The target was lysozyme from Oscillospiraceae: MDVLLENGDIVCGRDGTPVMIGGARELAQRAAIRLAVRRGSLPHDPSFGSELYRLPAAGGQAARDERALAYARRALAPLPQARVAAARSEWDAQNSRLAVRVTLDLGGEQAGLEVRI

The starting binder was a nanobody, numbered sequentially along its chain: QLQLVESGGGLVQPGGSLRLSCEASGFIFSISNMGWYRQAPGKQRELVAFIYSSGSTKYADSVKGRFTISRDNAKNTVYLQMNSLRPEDTAIYYCAKVVTMYGEDVTVTIFYWGKGTPVTVSS

Structure prediction before any mutation:
Amino acid sequence: MDVLLENGDIVCGRDGTPVMIGGARELAQRAAIRLAVRRGSLPHDPSFGSELYRLPAAGGQAARDERALAYARRALAPLPQARVAAARSEWDAQNSRLAVRVTLDLGGEQAGLEVRI
Amino acid sequence: QLQLVESGGGLVQPGGSLRLSCEASGFIFSISNMGWYRQAPGKQRELVAFIYSSGSTKYADSVKGRFTISRDNAKNTVYLQMNSLRPEDTAIYYCAKVVTMYGEDVTVTIFYWGKGTPVTVSS
Repeated sequence: MDVLLENGDIVCGRDGTPVMIGGARELAQRAAIRLAVRRGSLPHDPSFGSELYRLPAAGGQAARDERALAYARRALAPLPQARVAAARSEWDAQNSRLAVRVTLDLGGEQAGLEVRI
Repeated sequence: QLQLVESGGGLVQPGGSLRLSCEASGFIFSISNMGWYRQAPGKQRELVAFIYSSGSTKYADSVKGRFTISRDNAKNTVYLQMNSLRPEDTAIYYCAKVVTMYGEDVTVTIFYWGKGTPVTVSS
């Protein structure tokens, strides 16, 4: 069980206590946090997080997608119920950002994650 | 268990109208940001219309002035009114619950998809 986060904030119930979540929503939220944190940035848990920030803007898309898949799978390895089914990258030249779209299989449910770097 | 059930799709002539509905369950709807997305064969899924929990909306340029997203928090339902339909609007339309997490250098968006409702615009 975990605290519900919506749009970067802890969600509280009517009594002011945090809303708790489980199941596929907990898995998706935990996966999103692991993809959002830079691997190595937490001094007490340096293996937590992802290497997605290392993806190059240049180069072939197929090679970048393959690397994105590998990085996502490594980041989510400690969360085996959230399987990475696919990863695909797209360069957004207008905003100078790389968008990585990750498809998760959450035990019969699917969730999409988009990581903008 | 989070569920999003779309309805209201079908076959319609160019210039016609359709109203899509998405009934949501298994989460707190009133604080959730919701969207309608579409996917034509061989193309990537794209945003059509987005509605924040505040009621604020955004639209893809291709549908501005023709489509209206709305929500009814009492019924846990998101609607998409589609007017002046064109053949290029043909796609499977998906309702989504959308959650964004902002990091310092990275933004992660979680999409919870419905099963989709097909819309065909043709003579």

All structures and binding outcomes described here were computed, and none was measured.

## Round 1: M101L + T109K

In the binder's CDR3 loop, M101 lay against target L5, Q29 and I33, while T109 made a backbone hydrogen bond with target E114. The predicted effect of M101L + T109K was positive, and this variant became the working design. L101 still rested on L5, and K109 kept the bond. The contacts did not explain the gain or single out either edit.

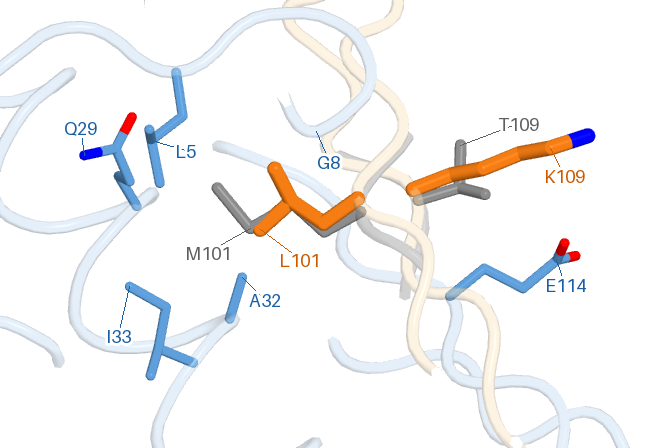
M101L + T109K near target L5, Q29, I33 and E114, with old side chains in gray, new ones in orange and target residues in blue. Throughout, dashed lines are the polar contacts of just the one model drawn; some don't hold up in repeat predictions, and the text doesn't count them.

## Round 2: I28T + I31T + K109T

These edits replaced two CDR1 isoleucines, I28 on target V19 and I31 on target V11, and restored threonine opposite target E114. Their predicted effect was negative, so they were dropped. T28 had no stable partner and T31 only grazed the target, while the E114 bond survived. Lost hydrophobic contact was a plausible cause, though removing the lysine may have contributed.

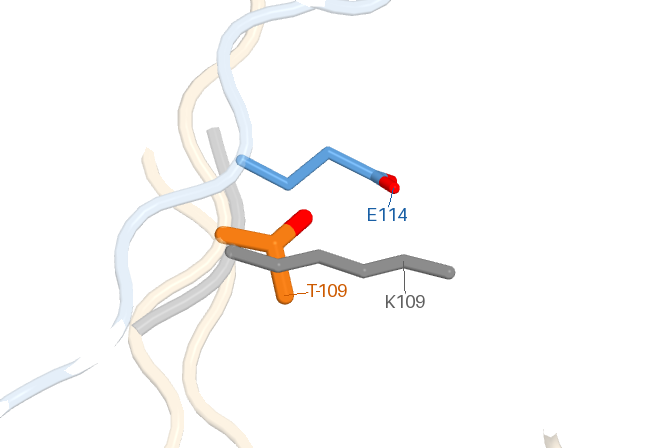
K109T beside target E114.

## Round 3: T107Q + Y112E

In CDR3, T107 paired with the backbone of target R116, and Y112 leaned on the helical target residues R25 and A28. Replacing both had a strongly negative predicted effect, and the working design stood. The variant could not be placed reliably on the target. Losing the aromatic ring may have mattered, but this round did not separate the edits.

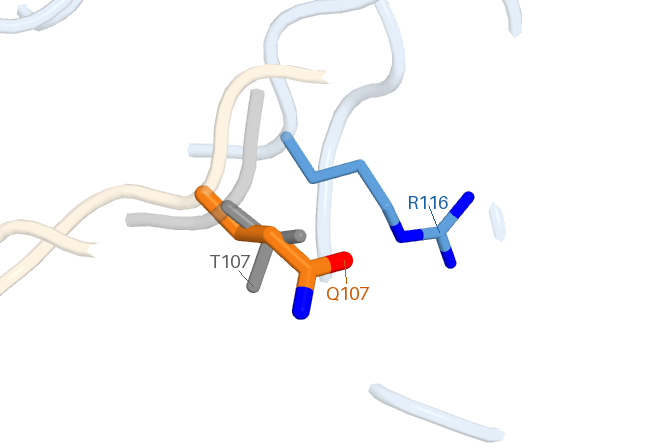
T107Q beside target R116.

## Round 4: I110V

Binder I110 sat among target A28, Q29, A32 and L113, between a helix and a strand. Shortening it to valine gave a negative predicted effect, and isoleucine stayed. V110 made only faint contacts, and binder Y102 left target N7, although L101 gained target A32. Valine, one carbon smaller, probably underfilled the site.

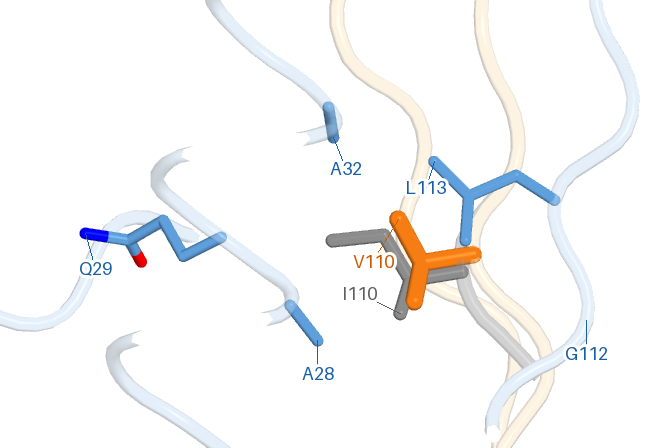
I110V among target A28, Q29, A32 and L113.

## Round 5: Y102G + D105Y + T107G

Within CDR3, Y102 rested on target N7, D105 brushed target R97, R116 and I117, and T107 bonded to the R116 backbone. The predicted effect was positive, and all three edits entered the working design. Y105 settled on target I33, G107 kept the R116 bond, and L101 gained a backbone bond with target G8, while V108 left target A32 and A36. The flexible glycines may have let the loop bring the new ring onto a nonpolar surface.

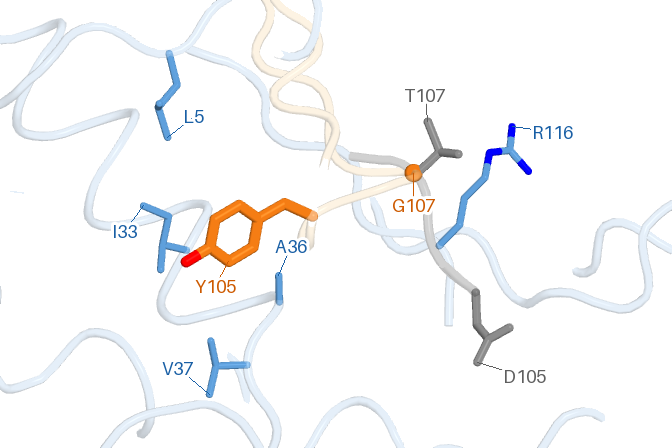
D105Y + T107G near target I33, A36 and R116, with the old binder laid onto the new pose.

## Round 6: Y105P + V108I

Binder Y105 had covered target I33, and V108 had touched target V115. With proline and isoleucine in their places, the predicted effect was negative, and neither was kept. I108 added target A32 and A36, but P105 lost I33. The extra packing apparently could not offset a missing ring or a stiffer loop.

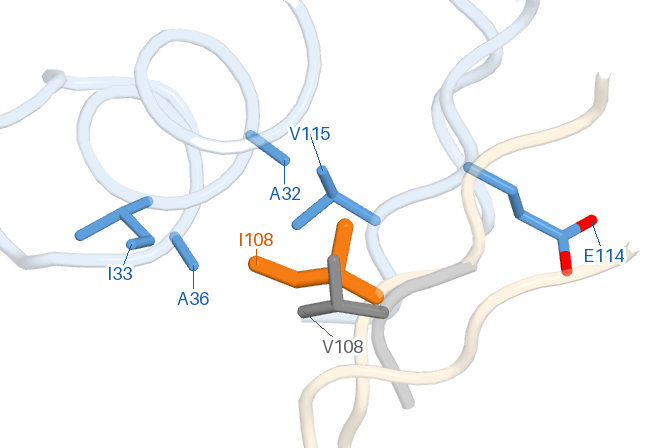
V108I near target A32, A36 and V115.

## Round 7: Y112E

This edit alone removed the binder ring lying on target R25, A28 and A111. The predicted effect was strongly negative, and tyrosine remained. No dependable model of the complex emerged. Glutamate could in principle pair with R25, but the site seemed to need a broad surface against the arginine and the two alanines.

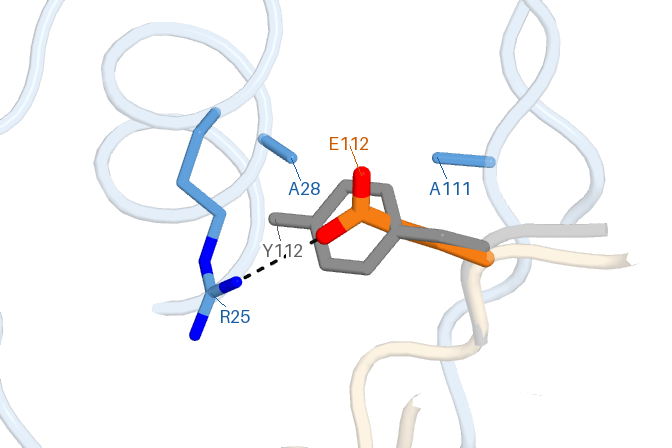
Y112E near target R25, A28 and A111.

## Round 8: L101T + K109Y

Binder L101 touched target L5 and bonded to the backbone of target G8, while K109 paired with target E114. The two edits had a strongly negative predicted effect and were discarded. The binder's placement became uncertain. Small, polar threonine may have suited the surface around L5 poorly, though K109Y could have shared the blame.

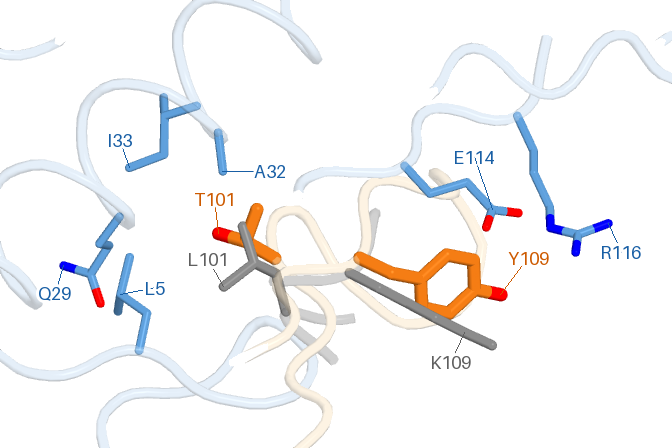
L101T + K109Y near target L5, I33, E114 and R116.

## Round 9: I31T + L101F + G107T

Before these edits, binder I31 skimmed target E6 and V11, L101 engaged target L5 and G8, and G107 paired with target R116. The predicted effect proved negative, leaving the working design unchanged. F101 met target A32 instead of leucine's partners, and Y105 traded target I33 for a hydrogen bond with target R97. This rearrangement of the loop was a possible cause.

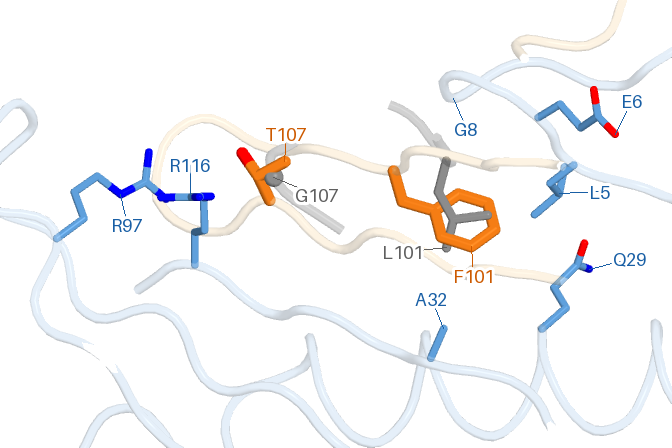
L101F + G107T near target L5, G8, A32 and R116.

## Round 10: S32I

S32, in the binder's CDR1, had no lasting contact with the target. Isoleucine there had a negative predicted effect and was not adopted. It found no steady partner either, so the contacts left the result unexplained.

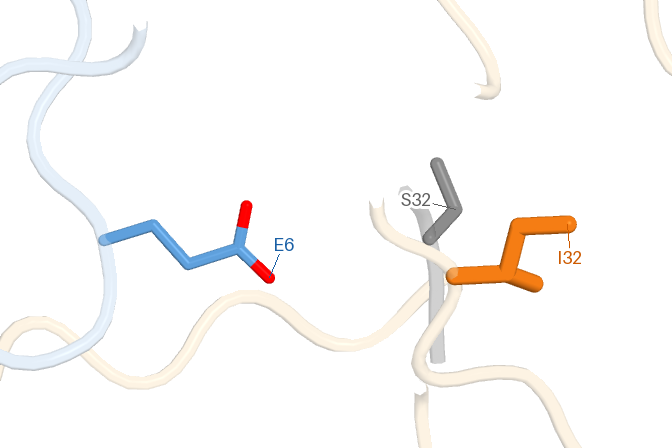
S32I near target E6.

## Round 11: N33F + L101T

N33 in CDR1 had no consistent partner, whereas L101 in CDR3 held target L5 and G8. For this pair the predicted effect was strongly negative, and both were set aside. F33 reached target N7 and K109 formed a salt bridge with target E114, but T101 lost both of leucine's interactions. Together with round 8, this cast suspicion on L101T without isolating it.

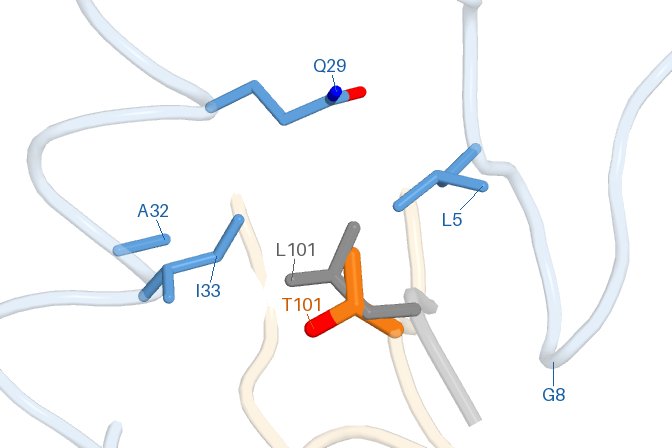
L101T near target L5, G8, Q29 and I33.

## Round 12: G107T

Binder G107, bonded through its backbone to target R116, reverted to threonine. This single edit had a strongly negative predicted effect, so glycine was retained. The bond persisted, and binder V106 and V108 gained packing on the target helix, yet L101 lost target G8 and Y105 lost target I33. Threonine branches close to the backbone, which probably favored a less suitable loop shape.

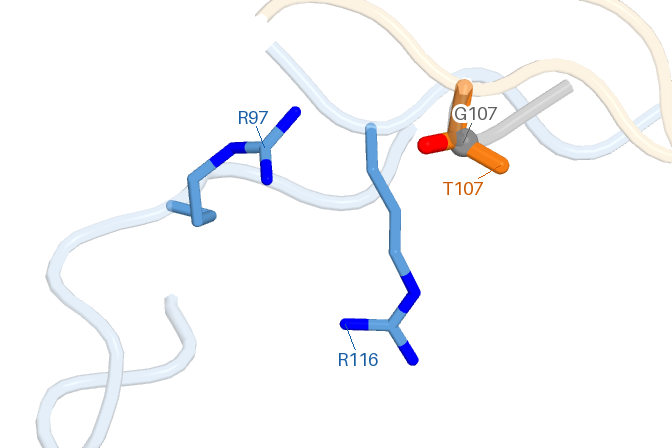
G107T near target R97 and R116.

## Round 13: Y105D + G107T + K109T

Three CDR3 residues returned to their starting identities: Y105 on target I33, and G107 and K109 along target R116 and E114. The predicted effect was strongly negative, and the reversions were rejected. Both backbone bonds held, but D105 only brushed target R38, R97 and R116, and L101 lost its bond to target G8. The shifts resembled those of round 12, so G107T may have accounted for much of the loss.

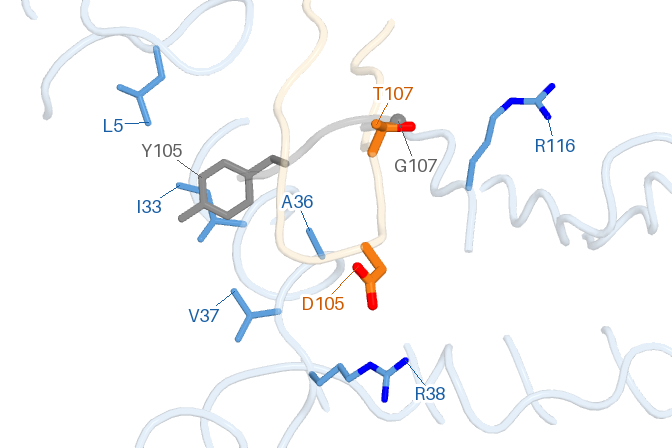
Y105D + G107T near target I33, R38 and R116.

## Round 14: T100D

T100 in CDR3 shared a backbone hydrogen bond with target N7. Aspartate brought a positive predicted effect and joined the working design. D100 kept the bond, and the binder's framework residue Q1 gained packing against target E109. With no new partner for the carboxylate, the contacts offered no clear reason.

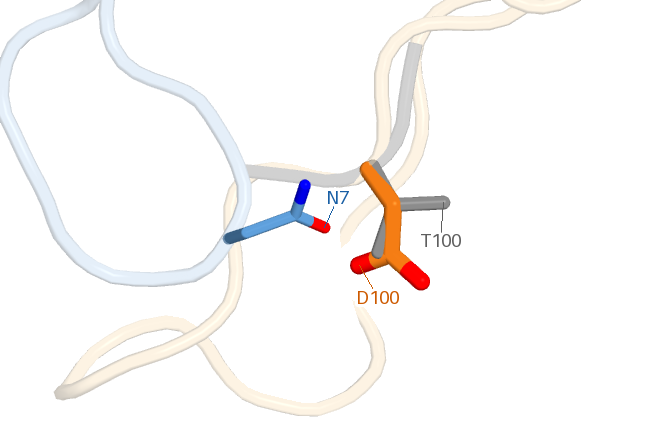
T100D beside target N7.

## Round 15: Y105W + F111Q + Y112K

Three binder aromatics changed together: Y105 on target I33, F111 on target G112, and Y112 on target R25, A28 and A111. A strongly negative predicted effect ruled the set out. No trustworthy arrangement of the complex was found. Removing Y112 was a likely contributor, given round 7, so tryptophan at 105 could not be judged.

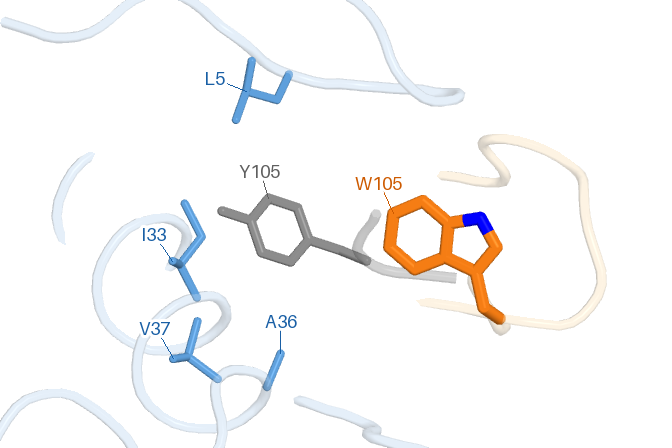
Y105W near target L5, I33, A36 and V37, with the variant laid onto the earlier design's pose.

## Round 16: G103S + G107Y

Two CDR3 glycines received side chains: G103, lightly touching target N7 and G8, and G107, paired with target R116. The predicted effect was roughly neutral, and the working design stayed. Y107 kept the backbone bond, added another hydrogen bond to R116 and lay along target E114 to R116. Meanwhile, V99 left target E6, and L101 lost backbone bonds with N7 and G8. Gains and losses may have cancelled.

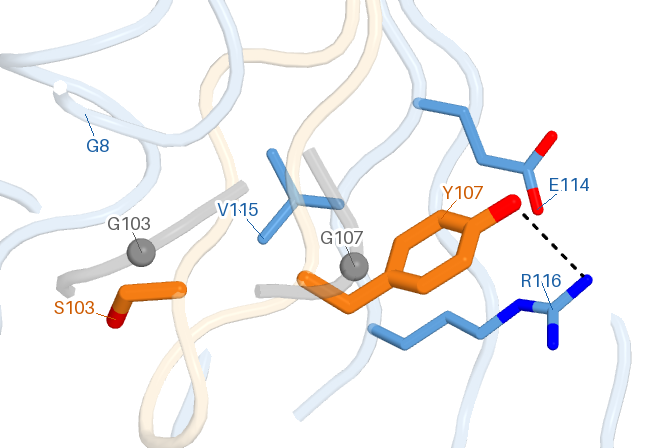
G103S + G107Y near target G8, E114, V115 and R116.

## Round 17: I110N

This edit put a polar amide where binder I110 met target A28, Q29, A32 and L113. Its predicted effect was strongly negative, and it was dropped. N110 touched A28 and hydrogen-bonded to its backbone but lost the other packing. That bond probably did not repay the cost of burying an amide in a largely nonpolar site.

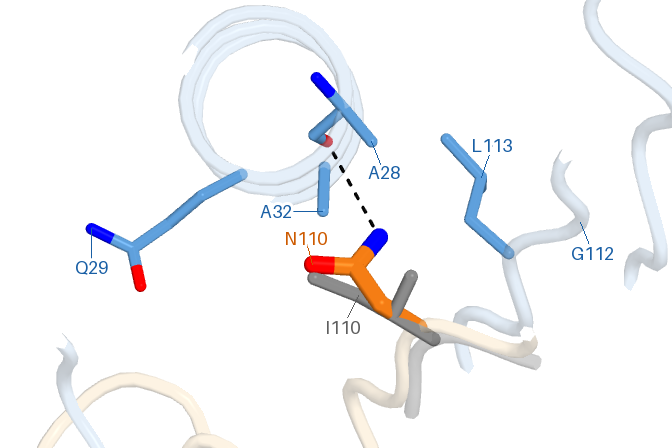
I110N among target A28, Q29, A32 and L113.

## Round 18: Y105P + V108I + F111R

Binder Y105, V108 and F111 had rested on target I33, V115 and G112, respectively. Changing all three gave a strongly negative predicted effect, and none was carried forward. R111 kept the backbone bond to G112 and formed a salt bridge with target E114, but sat near the like charge of target R101. The other two edits had cost less in round 6, on an earlier working design, suggesting that repulsion or the lost phenyl ring added harm.

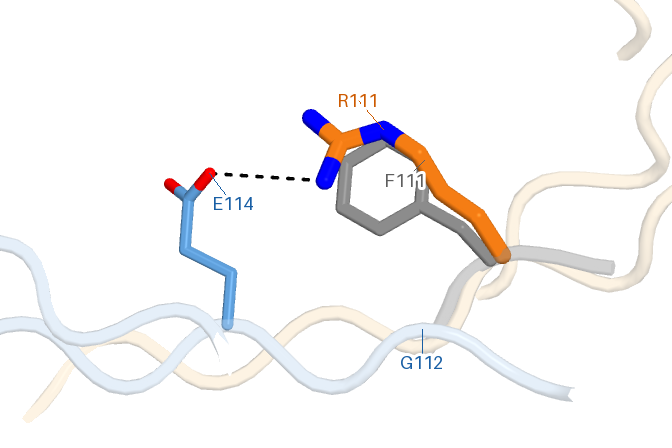
F111R near target G112 and E114.

## The final design

The best design was that of round 14, carrying T100D + M101L + Y102G + D105Y + T107G + T109K. It was predicted to be far better than the start, with moderate confidence in its modelled interface.

Its sequence was: QLQLVESGGGLVQPGGSLRLSCEASGFIFSISNMGWYRQAPGKQRELVAFIYSSGSTKYADSVKGRFTISRDNAKNTVYLQMNSLRPEDTAIYYCAKVVDLGGEYVGVKIFYWGKGTPVTVSS

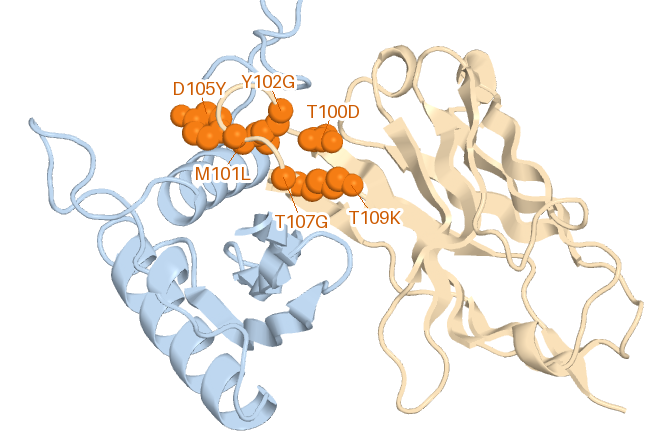
The final complex, with the target in pale blue, the binder in pale orange and side chains that differ from the start as orange spheres.

The predictions favored an interface carried by CDR3, with binder positions 107, 109 and 111 paired backbone to backbone with target R116, E114 and G112, and positions 100 and 101 with target N7 and G8. The clearest side-chain preferences were isoleucine at 110, filling the space between helix and strand, and tyrosine at 112, covering target R25 and A28. Single edits also favored aspartate over threonine at 100 and glycine over threonine at 107, where tyrosine was tolerated alongside G103S. Leucine at 101, glycine at 102, tyrosine at 105, lysine at 109 and phenylalanine at 111 were supported only by combined edits.

The predictions disfavored a smaller or polar residue at binder position 110, a charge at 112, threonine at 107 and isoleucine at 32, as well as combinations containing threonine at 101 or proline at 105. A new salt bridge or hydrogen bond did not rescue variants that gave up the favored nonpolar contacts.